# Reading a nanobody interface, change by change

Near the end of one helix in this target sits an isoleucine, greasy and exposed, and much of the binder gathers around it. The target is a BON domain-containing protein from Cyanophyceae, and the binder is a nanobody. Each variant below alters the incumbent, the best design so far. Structures and outcomes alike are computed, and no measurement has confirmed the direction of any change in binding.

Target sequence: MTYSLLNTIPPERIGLNGEYDHSGLAKRVSQAFQAHFSIQDLEGLRVKQRGKVVILMGNVRSSELLNQLKTIALGIEGAINVETYGIRFR

Starting nanobody sequence: QVQLQESGGGLVQAGGSLRLTCALSERIFGITILGWFRQPPGKEREFVASLSVLVGTTHYTDSVKGRFTISRDNAENTLYLQMNSLKTEDTAVYYCAALIFSGDSSGPAEMYWGQGTQVTVSS

In silico complex, binder last:
């Protein structure tokens, strides 16, 4: 079966409900974080995207948590890389 | 903006139960985690429980697992904390909180706090 290119949403633009969403990747990453971590873990964290690149910024409590966040974010459809230059450990 | 108001605190004997309620002034939209924190006398505020609005996943600090249950009623815009088998160590001011992610992810998630409700557990 052949699909029309006009009906294909780029993976990074797939929203929470399968619709087109310019920030779909960032929202799906944020949703995945909320499935795994508490309000305490995510306080101070900001999730952004630049195309297919996930950008994590803000405060994280430990390098172990950051590694878990990066692993989860890289597993989200449409992500090709995760940037963490804006993270501080607090 | 979102305002949170706790109620249901009071004096209770050890082994007893209380149900805390947190009313939110506006319907929740966007990606949101709700939670409860507490501040024991002379100590810093500490995490108690959280609930992911979209997924329903809950987390609890170890000292309350099996005794406390976080839940919500989206239709009434209300968060609950059911506290059973209370101990004197549970004495604290309890705060509800909301961490709200903006829908367009352009700004940081914002944390909103209630005013707190006193829970006192006597032996």
């Amino acid at each position: 079966m052949t699909y029309s290119l006009l009906n294909t949403i780029p993976p990074e633009r797939i929203g929470l409900n399968g619709e087109y969403d310019h920030s779909g990747l960032a929202k799906r990453v944020s949703q995945a974080f909320q499935a795994h971590f508490s309000i305490q873990d995510l306080e101070g964290l900001r999730v952004k995207q630049r195309g297919k690149v996930v950008i994590l910024m803000g405060n994280v409590r430990s390098s172990e948590l950051l590694n878990q966040l990066k692993t989860i974010a890289l597993g989200i459809e449409g992500a090709i890389n995760v940037e963490t230059y804006g993270i501080r450990f607090r | 903006q979102v305002q949170l108001q706790e109620s249901g605190g009071g004096l209770v004997q050890a082994g007893g139960s209380l149900r805390l309620t947190c009313a939110l002034s506006e319907r929740i939209f966007g990606i949101t985690i709700l939670g409860w924190f507490r501040q024991p006398p002379g100590k810093e505020r500490e995490f108690v429980a959280s609930l992911s609005v979209l997924v329903g996943t809950t987390h609890y600090t170890d000292s309350v697992k099996g005794r406390f249950t976080i839940s919500r009623d989206n239709a009434e815009n209300t968060l609950y904390l059911q506290m059973n088998s209370l101990k004197t160590e549970d004495t604290a001011v309890y705060y509800c909180a909301a961490l709200i992610f903006s829908g367009d992810s352009s700004g940081p998630a914002e944390m909103y706090w209630g005013q707190g409700t006193q829970v006192t557990v006597s032996s």

Residues are numbered sequentially along each chain, not by an antibody scheme.

That isoleucine is the target's Ile39. In the starting model, the binder's Ile33 (CDR1), Phe37 and Phe47 (framework), Ser50 (CDR2), and Leu99 and Met111 (CDR3) all rest against it. Around it lie the target's polar Gln34, its positive Lys27 and Arg46, and its negative Glu43. CDR2 runs along the helix by Gln34 and Ala35, while CDR3 reaches the strand holding Arg46.

## Leu54 to Arg, Val55 to Phe, Phe101 to Trp

Is changing Leu54 to Arg and Val55 to Phe in CDR2, with Phe101 to Trp in CDR3, likely to be harmful to binding?

Prediction: No, likely beneficial. The variant is modelled as the better binder and becomes the incumbent, carrying all three changes forward.

Val55 touches only the target's Ala35, whereas Phe55 also covers Gln31 and Gln34. Phe101 has only glancing contacts, but Trp101 settles against Ser30 and Val47. Arg54 merely grazes Gln31. The larger aromatic side chains probably help by covering more surface, though the three changes are not separated.

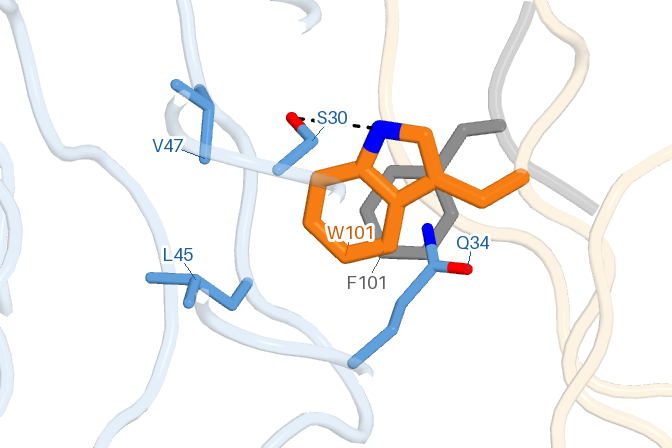
Phe101 to Trp, with the old side chain in gray, the new one in orange and the target's Ser30, Gln34, Leu45 and Val47 in blue. Each close-up shows one of several predicted models, with close polar atoms joined by dashes; the text counts only contacts that most of the models share.

## Gly103 to Val, Asp104 to Gln

Should I expect Gly103 to Val and Asp104 to Gln, neighbors in CDR3, to leave binding to the target intact, or change it?

Prediction: Leave it intact. The variant comes out about level with the incumbent, which stays as it was.

Asp104 forms a salt bridge with the target's Lys27. Gln104 has no charge to offer and makes no lasting contact, while Val103 only brushes the same lysine, much as Gly103 did. The salt bridge may therefore be worth little here, or Val103 may offset its loss; the pair cannot say which.

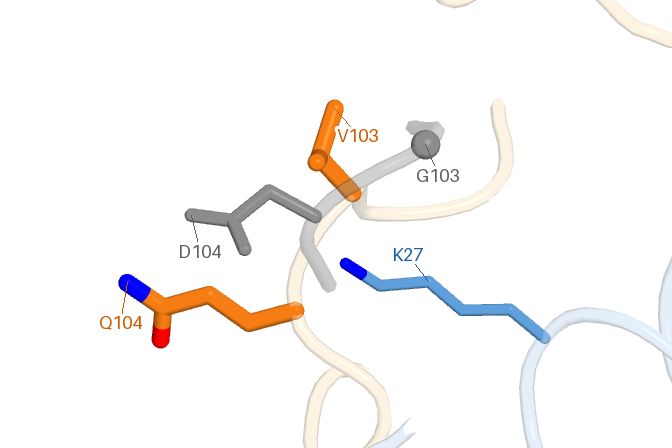
Asp104 to Gln and Gly103 to Val, shown beside the target's Lys27.

## Gly103 to Leu, Ser106 to Gly

Quick sanity check on Gly103 to Leu and Ser106 to Gly, both in CDR3: gain, loss, or wash?

Prediction: Gain. The variant is expected to bind better, so Leu103 and Gly106 join the incumbent.

Leu103 now lies against the target's Lys27, where Gly103 had only skimmed it. Ser106 had no stable partner, but Gly106 makes a hydrogen bond to Arg46 through its own backbone. Leucine's extra bulk probably lets it cover the lysine's carbon chain, though the gain cannot be divided between the two changes.

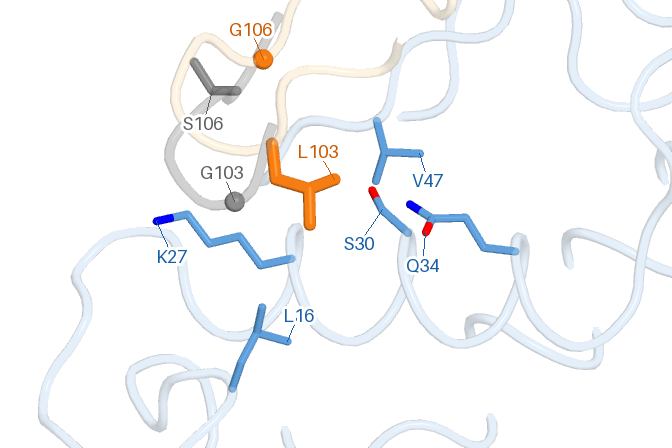
Gly103 to Leu and Ser106 to Gly, with the target's Leu16, Lys27, Ser30, Gln34 and Val47.

## Thr57 to Val, Pro108 to Arg

Does combining Thr57 to Val in CDR2 with Pro108 to Arg in CDR3 strengthen or weaken the complex with the target?

Prediction: Weakens it, by a large margin. The incumbent stays.

The Thr57 side chain hydrogen-bonds to the backbone of the target's Ala35; Val57 cannot, and only grazes that residue. Pro108 sits against Arg46, and Arg108 stays there but brings a second positive charge. Both the lost hydrogen bond and the like charges plausibly cost binding, in unknown shares.

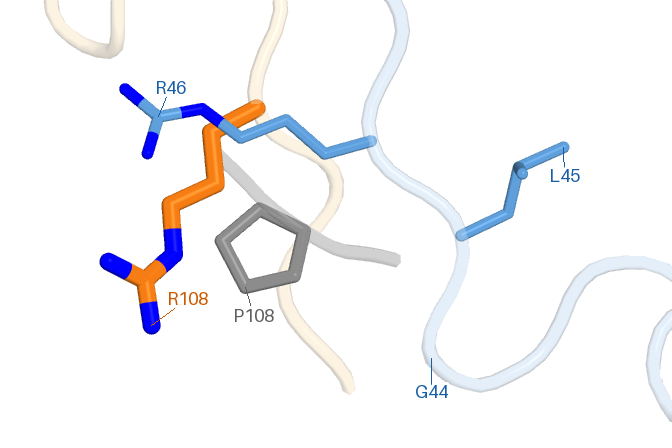
Pro108 to Arg, shown with the target's Gly44, Leu45 and Arg46.

## Thr32 to Ile, Leu99 to Gly, Gly107 to Leu

Do Thr32 to Ile in CDR1 and Leu99 to Gly with Gly107 to Leu in CDR3 help or hurt?

Prediction: They hurt, and badly. None of the three is carried forward.

Leu99 nestles against the target's Ile39, Leu42 and Glu43, while Gly99 just skims Ile39. Ile32 still rests on Gln34 as Thr32 did, and Leu107 adds only a light touch on Arg46. Glycine has no side chain to cover this greasy patch, which is the likeliest cost, though the other changes may contribute.

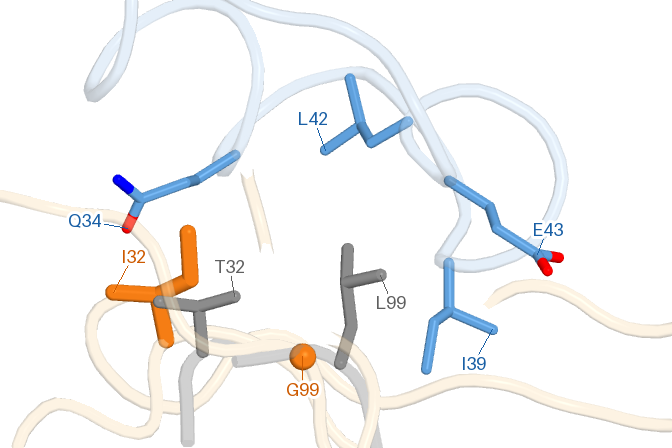
Leu99 to Gly and Thr32 to Ile, with the target's Gln34, Ile39, Leu42 and Glu43.

## Ser52 to Gly, Ala109 to Ser

Does the variant with Ser52 to Gly in CDR2 and Ala109 to Ser in CDR3 bind the target less well than the incumbent?

Prediction: Yes, less well. The incumbent keeps Ser52 and Ala109.

The Ser52 side chain hydrogen-bonds to the backbone of the target's Gln34, and Gly52 has nothing to replace it with. Ala109 pairs backbone to backbone with Gly44 and Leu45; Ser109 instead uses its side chain to reach the backbone of Gly44. Nearby, Phe55 also loses its hold on Gln34. The missing serine hydroxyl is a reasonable suspect, but not an isolated one.

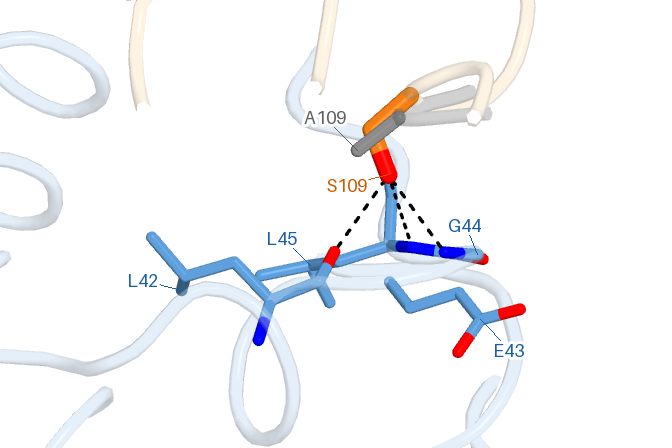
Ala109 to Ser, shown near the target's Leu42, Glu43, Gly44 and Leu45.

## Thr32 to Asn, Thr57 to Pro, Gly106 to Asp

Is the trio of Thr32 to Asn in CDR1, Thr57 to Pro in CDR2 and Gly106 to Asp in CDR3 likely to be harmful to binding?

Prediction: Yes, likely very harmful. The incumbent is unchanged.

Asn32 gains a backbone hydrogen bond to the target's Gln34. Against that, Pro57 loses Thr57's side-chain hydrogen bond to the backbone of Ala35, and Asp106 gives up Gly106's backbone hydrogen bond to Arg46, only skimming Lys48. Those two losses probably outweigh the one gain.

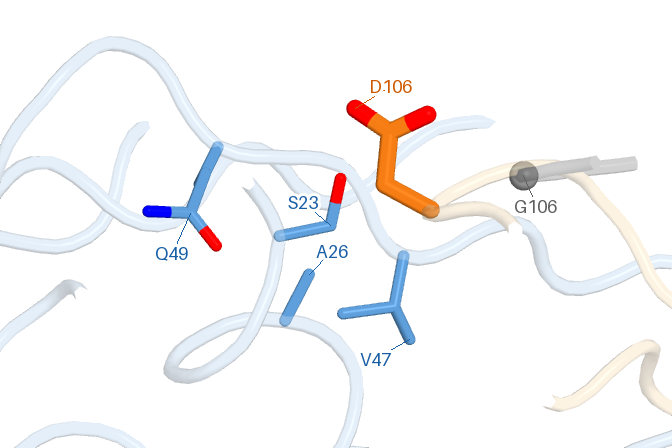
Gly106 to Asp, with the target's Ser23, Ala26, Val47 and Gln49.

## Ile33 to Val, Leu99 to Tyr, Leu103 to Phe

Should I expect Ile33 to Val in CDR1, with Leu99 to Tyr and Leu103 to Phe in CDR3, to leave binding intact, or change it?

Prediction: Change it, much for the worse. All three changes are dropped.

Val33 keeps Ile33's contact with the target's Ile39 and adds Gln34. Tyr99 holds on to Ile39 and Leu42 and gains a side-chain hydrogen bond to the backbone of Leu45, but leaves Glu43. Phe103 only brushes Lys27, which Leu103 had covered. Trp101 also shifts away from Phe33, Gln34 and Leu45, and that lost aromatic cover may explain part of the drop.

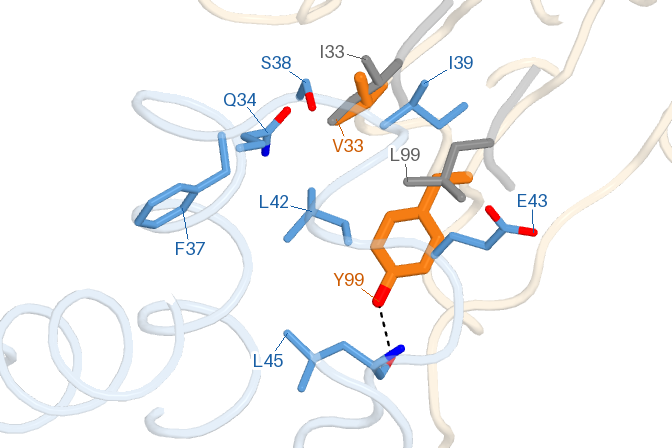
Ile33 to Val and Leu99 to Tyr, with the target's Gln34, Phe37, Ser38, Ile39, Leu42, Glu43 and Leu45.

## Ser50 to Asp, Met111 to Glu

Quick sanity check on Ser50 to Asp in CDR2 and Met111 to Glu in CDR3: gain, loss, or wash?

Prediction: Loss, and a large one. The incumbent stands.

Asp50 keeps every contact of Ser50, including the side-chain hydrogen bond to the backbone of the target's Ile39. Met111 rests on Ile39 and Glu43, whereas Glu111 leaves the isoleucine and sets its negative charge beside that of Glu43. Repulsion there is a likely contributor, though Asp50 is not cleared.

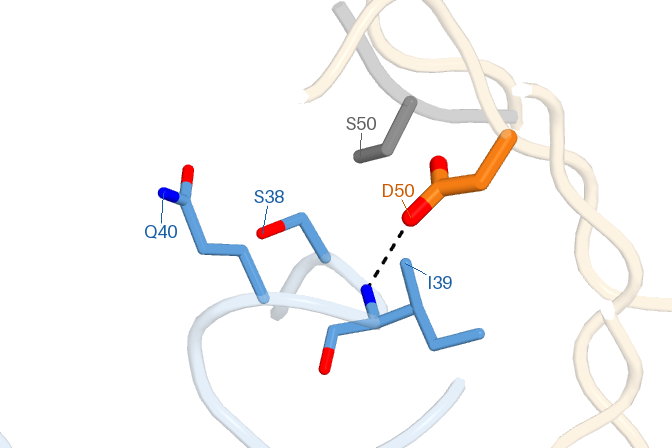
Ser50 to Asp, shown against the target's Ser38, Ile39 and Gln40.

## Thr32 to Tyr, Pro108 to Ser

Do Thr32 to Tyr in CDR1 and Pro108 to Ser in CDR3 strengthen or weaken the complex with the target?

Prediction: They weaken it. Thr32 and Pro108 remain in the incumbent.

Tyr32 only grazes the target's Gln34, despite being larger than the threonine that rested on it. Ser108 likewise skims Arg46, where Pro108 had made fuller contact. Ile31 picks up Leu16 and Gln34, evidently without making up the difference. Serine's smaller, more polar side chain probably covers Arg46 less well.

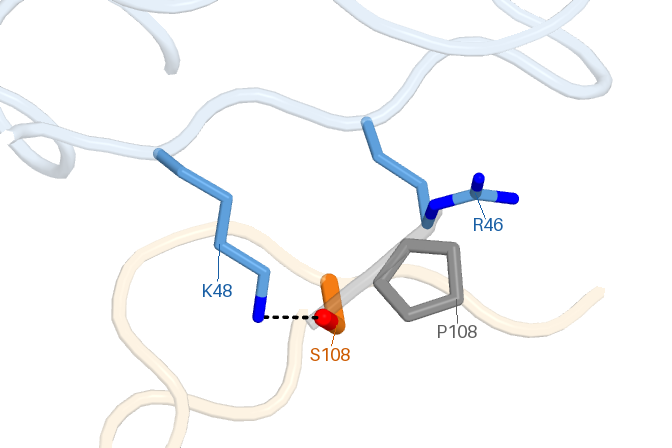
Pro108 to Ser, with the old binder laid onto the new pose beside the target's Arg46 and Lys48.

## Gly35 to Ala, Gly106 to Asp

Do Gly35 to Ala in CDR1 and Gly106 to Asp in CDR3 help or hurt?

Prediction: They hurt, by a wide margin. Both glycines stay.

In the incumbent, Gly35 lightly touches the target's Ile39, and the backbone of Gly106 hydrogen-bonds to Arg46. The variant's own placement on the target is too uncertain to read, so its contacts cannot explain the result.

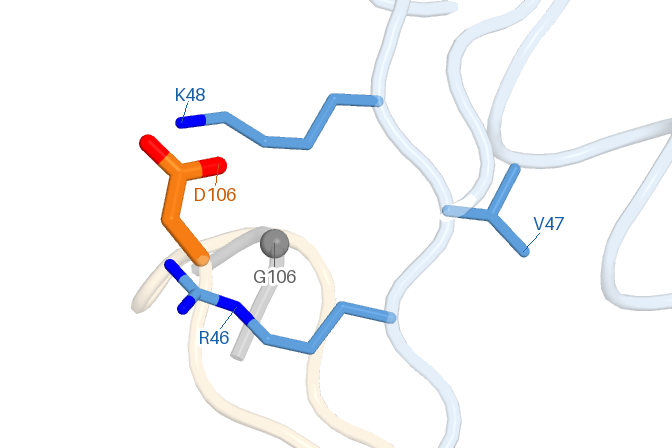
Gly106 to Asp, with the target's Arg46, Val47 and Lys48.

## Ser52 to Val, Phe55 to Gly, Gly107 to Phe

Does the variant with Ser52 to Val and Phe55 to Gly in CDR2, plus Gly107 to Phe in CDR3, bind the target less well than the incumbent?

Prediction: Yes, far less well. Nothing is carried forward.

Again the model cannot place the variant with confidence, so only the starting contacts are informative. Ser52 hydrogen-bonds through its side chain to the backbone of the target's Gln34, Phe55 covers Gln31, Gln34 and Ala35, and Gly107 grazes Leu45 and Arg46. Valine cannot make that hydrogen bond and glycine cannot supply that cover, so both are plausible costs.

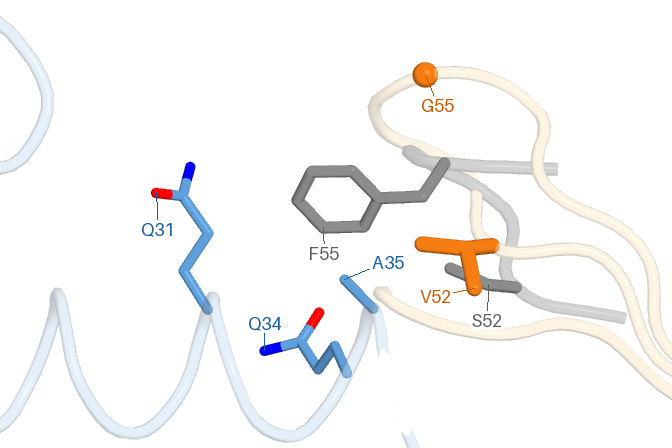
Phe55 to Gly and Ser52 to Val, with the target's Gln31, Gln34 and Ala35.

## Ile33 to Leu, Leu99 to Lys

Is pairing Ile33 to Leu in CDR1 with Leu99 to Lys in CDR3 likely to be harmful to binding?

Prediction: Yes, likely harmful. The incumbent holds its place.

On contacts alone this looks promising. Leu33 reaches the target's Gln34 and Leu42 as well as Ile39, and Lys99 stays on Ile39 and Leu42 while its side chain hydrogen-bonds to the backbone of Leu42, Glu43 and Leu45. A charged group beside a greasy patch may cost more than those bonds return, but the pairing leaves that open.

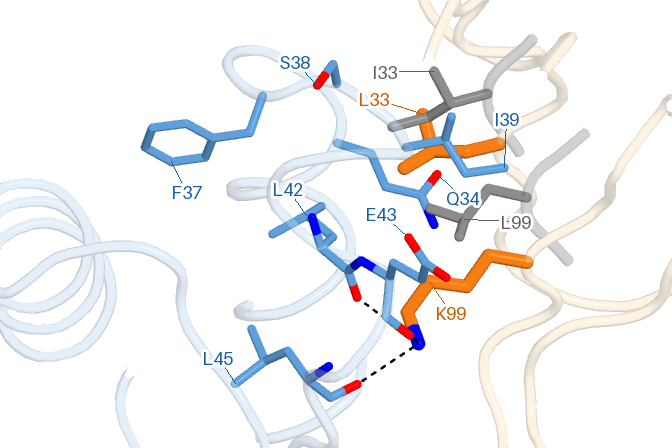
Leu99 to Lys and Ile33 to Leu, with the target's Gln34, Phe37, Ser38, Ile39, Leu42, Glu43 and Leu45.

## Arg54 to Leu, Leu103 to Tyr, Gly107 to Pro

Should I expect Arg54 to Leu in CDR2, with Leu103 to Tyr and Gly107 to Pro in CDR3, to leave binding intact, or change it?

Prediction: Change it, for the worse. The incumbent keeps Arg54, Leu103 and Gly107.

Leu54 rests on the target's Gln31, which Arg54 only grazed, and Tyr103 covers Leu16 as well as Lys27. Pro107 loses Gly107's faint touches on Leu45 and Arg46, and Trp101 leaves Phe33. With gains and losses this mixed, the contacts do not explain the outcome.

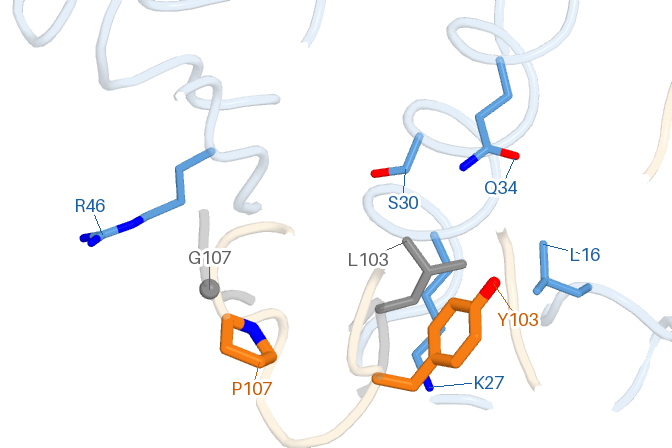
Leu103 to Tyr and Gly107 to Pro, with the target's Leu16, Lys27, Ser30, Gln34 and Arg46.

## Phe29 to Ser, Thr32 to Ser

Quick sanity check on Phe29 to Ser and Thr32 to Ser, both in CDR1: gain, loss, or wash?

Prediction: Gain. The variant is modelled as the better binder, and both serines enter the incumbent.

Neither Phe29 nor Ser29 has a lasting contact with the target. Ser32 only skims Gln34, where Thr32 had rested more firmly. The contacts therefore do not account for the improvement.

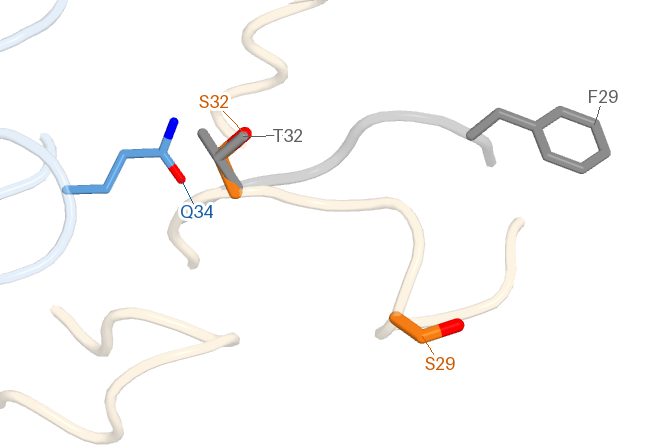
Thr32 to Ser and Phe29 to Ser, shown near the target's Gln34.

## Ser32 to Tyr, Ser52 to Gly

Do Ser32 to Tyr in CDR1 and Ser52 to Gly in CDR2 strengthen or weaken the complex with the target?

Prediction: They weaken it, severely. The incumbent keeps both serines.

Tyr32 skims the target's Gln34 just as Ser32 did. Gly52 loses the side-chain hydrogen bond to the backbone of Gln34, and both Phe55 and Trp101 come away from that residue. The lost hydrogen bond probably matters, as it may have in the earlier Ser52 to Gly variant, though Tyr32 could share the blame.

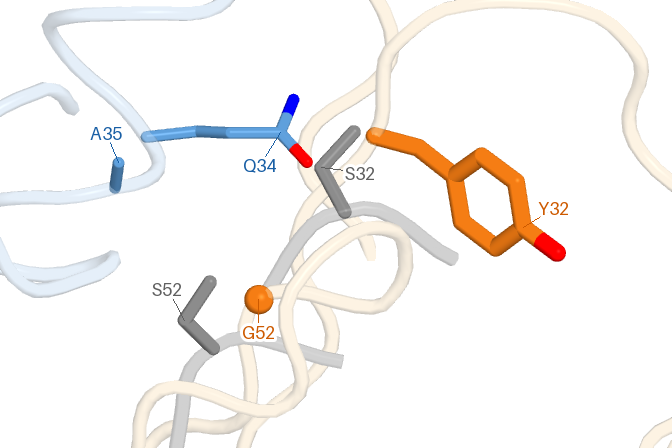
Ser52 to Gly and Ser32 to Tyr, with the target's Gln34 and Ala35.

## The overall best

The best design is the incumbent with Ser29, Ser32, Arg54, Phe55, Trp101, Leu103 and Gly106. It is predicted to bind far better than the starting nanobody, and its modelled interface is confident.

Final nanobody sequence: QVQLQESGGGLVQAGGSLRLTCALSERISGISILGWFRQPPGKEREFVASLSVRFGTTHYTDSVKGRFTISRDNAENTLYLQMNSLKTEDTAVYYCAALIWSLDSGGPAEMYWGQGTQVTVSS

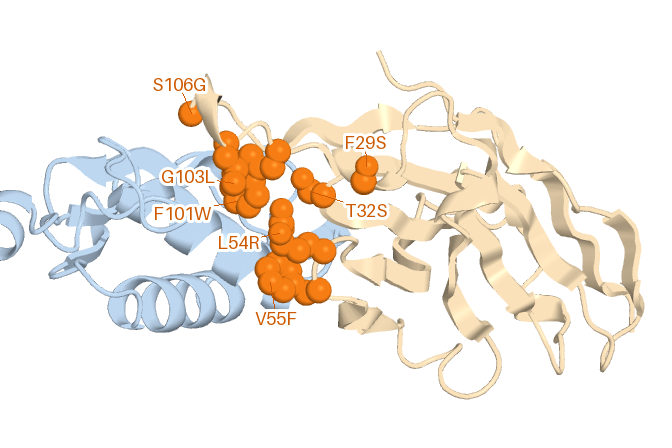
The whole final complex, with the target in pale blue, the binder in pale orange and the side chains that differ from the start as orange spheres.

## What this target wants from a binder

The predictions favor a greasy center on the target's Ile39. Binder position 99 is best left as leucine, since glycine, tyrosine and lysine all appear in losing variants, and Ile33 likewise outlasts valine and leucine. Met111 suits the spot between Ile39 and Glu43, where a negative side chain looks risky.

Along the helix, they favor small hydroxyl side chains at 52 and 57, which hydrogen-bond to the target's backbone at Gln34 and Ala35; every replacement tried there sits in a losing variant. Broad aromatics at 55 and 101 add cover around Gln34.

Near Lys27, leucine at 103 fares best in the company tested, while the Asp104 salt bridge looks optional. Near Arg46, the predictions favor Gly106 and Pro108, and caution against aspartate at 106 or added positive charge at 108. Gly107 also survives every replacement tried.

Most of these changes were tested together, so each lesson is a lean, not a proof. Serine at 32 is the least explained: it arrived with Ser29, and no contact shows why it should help.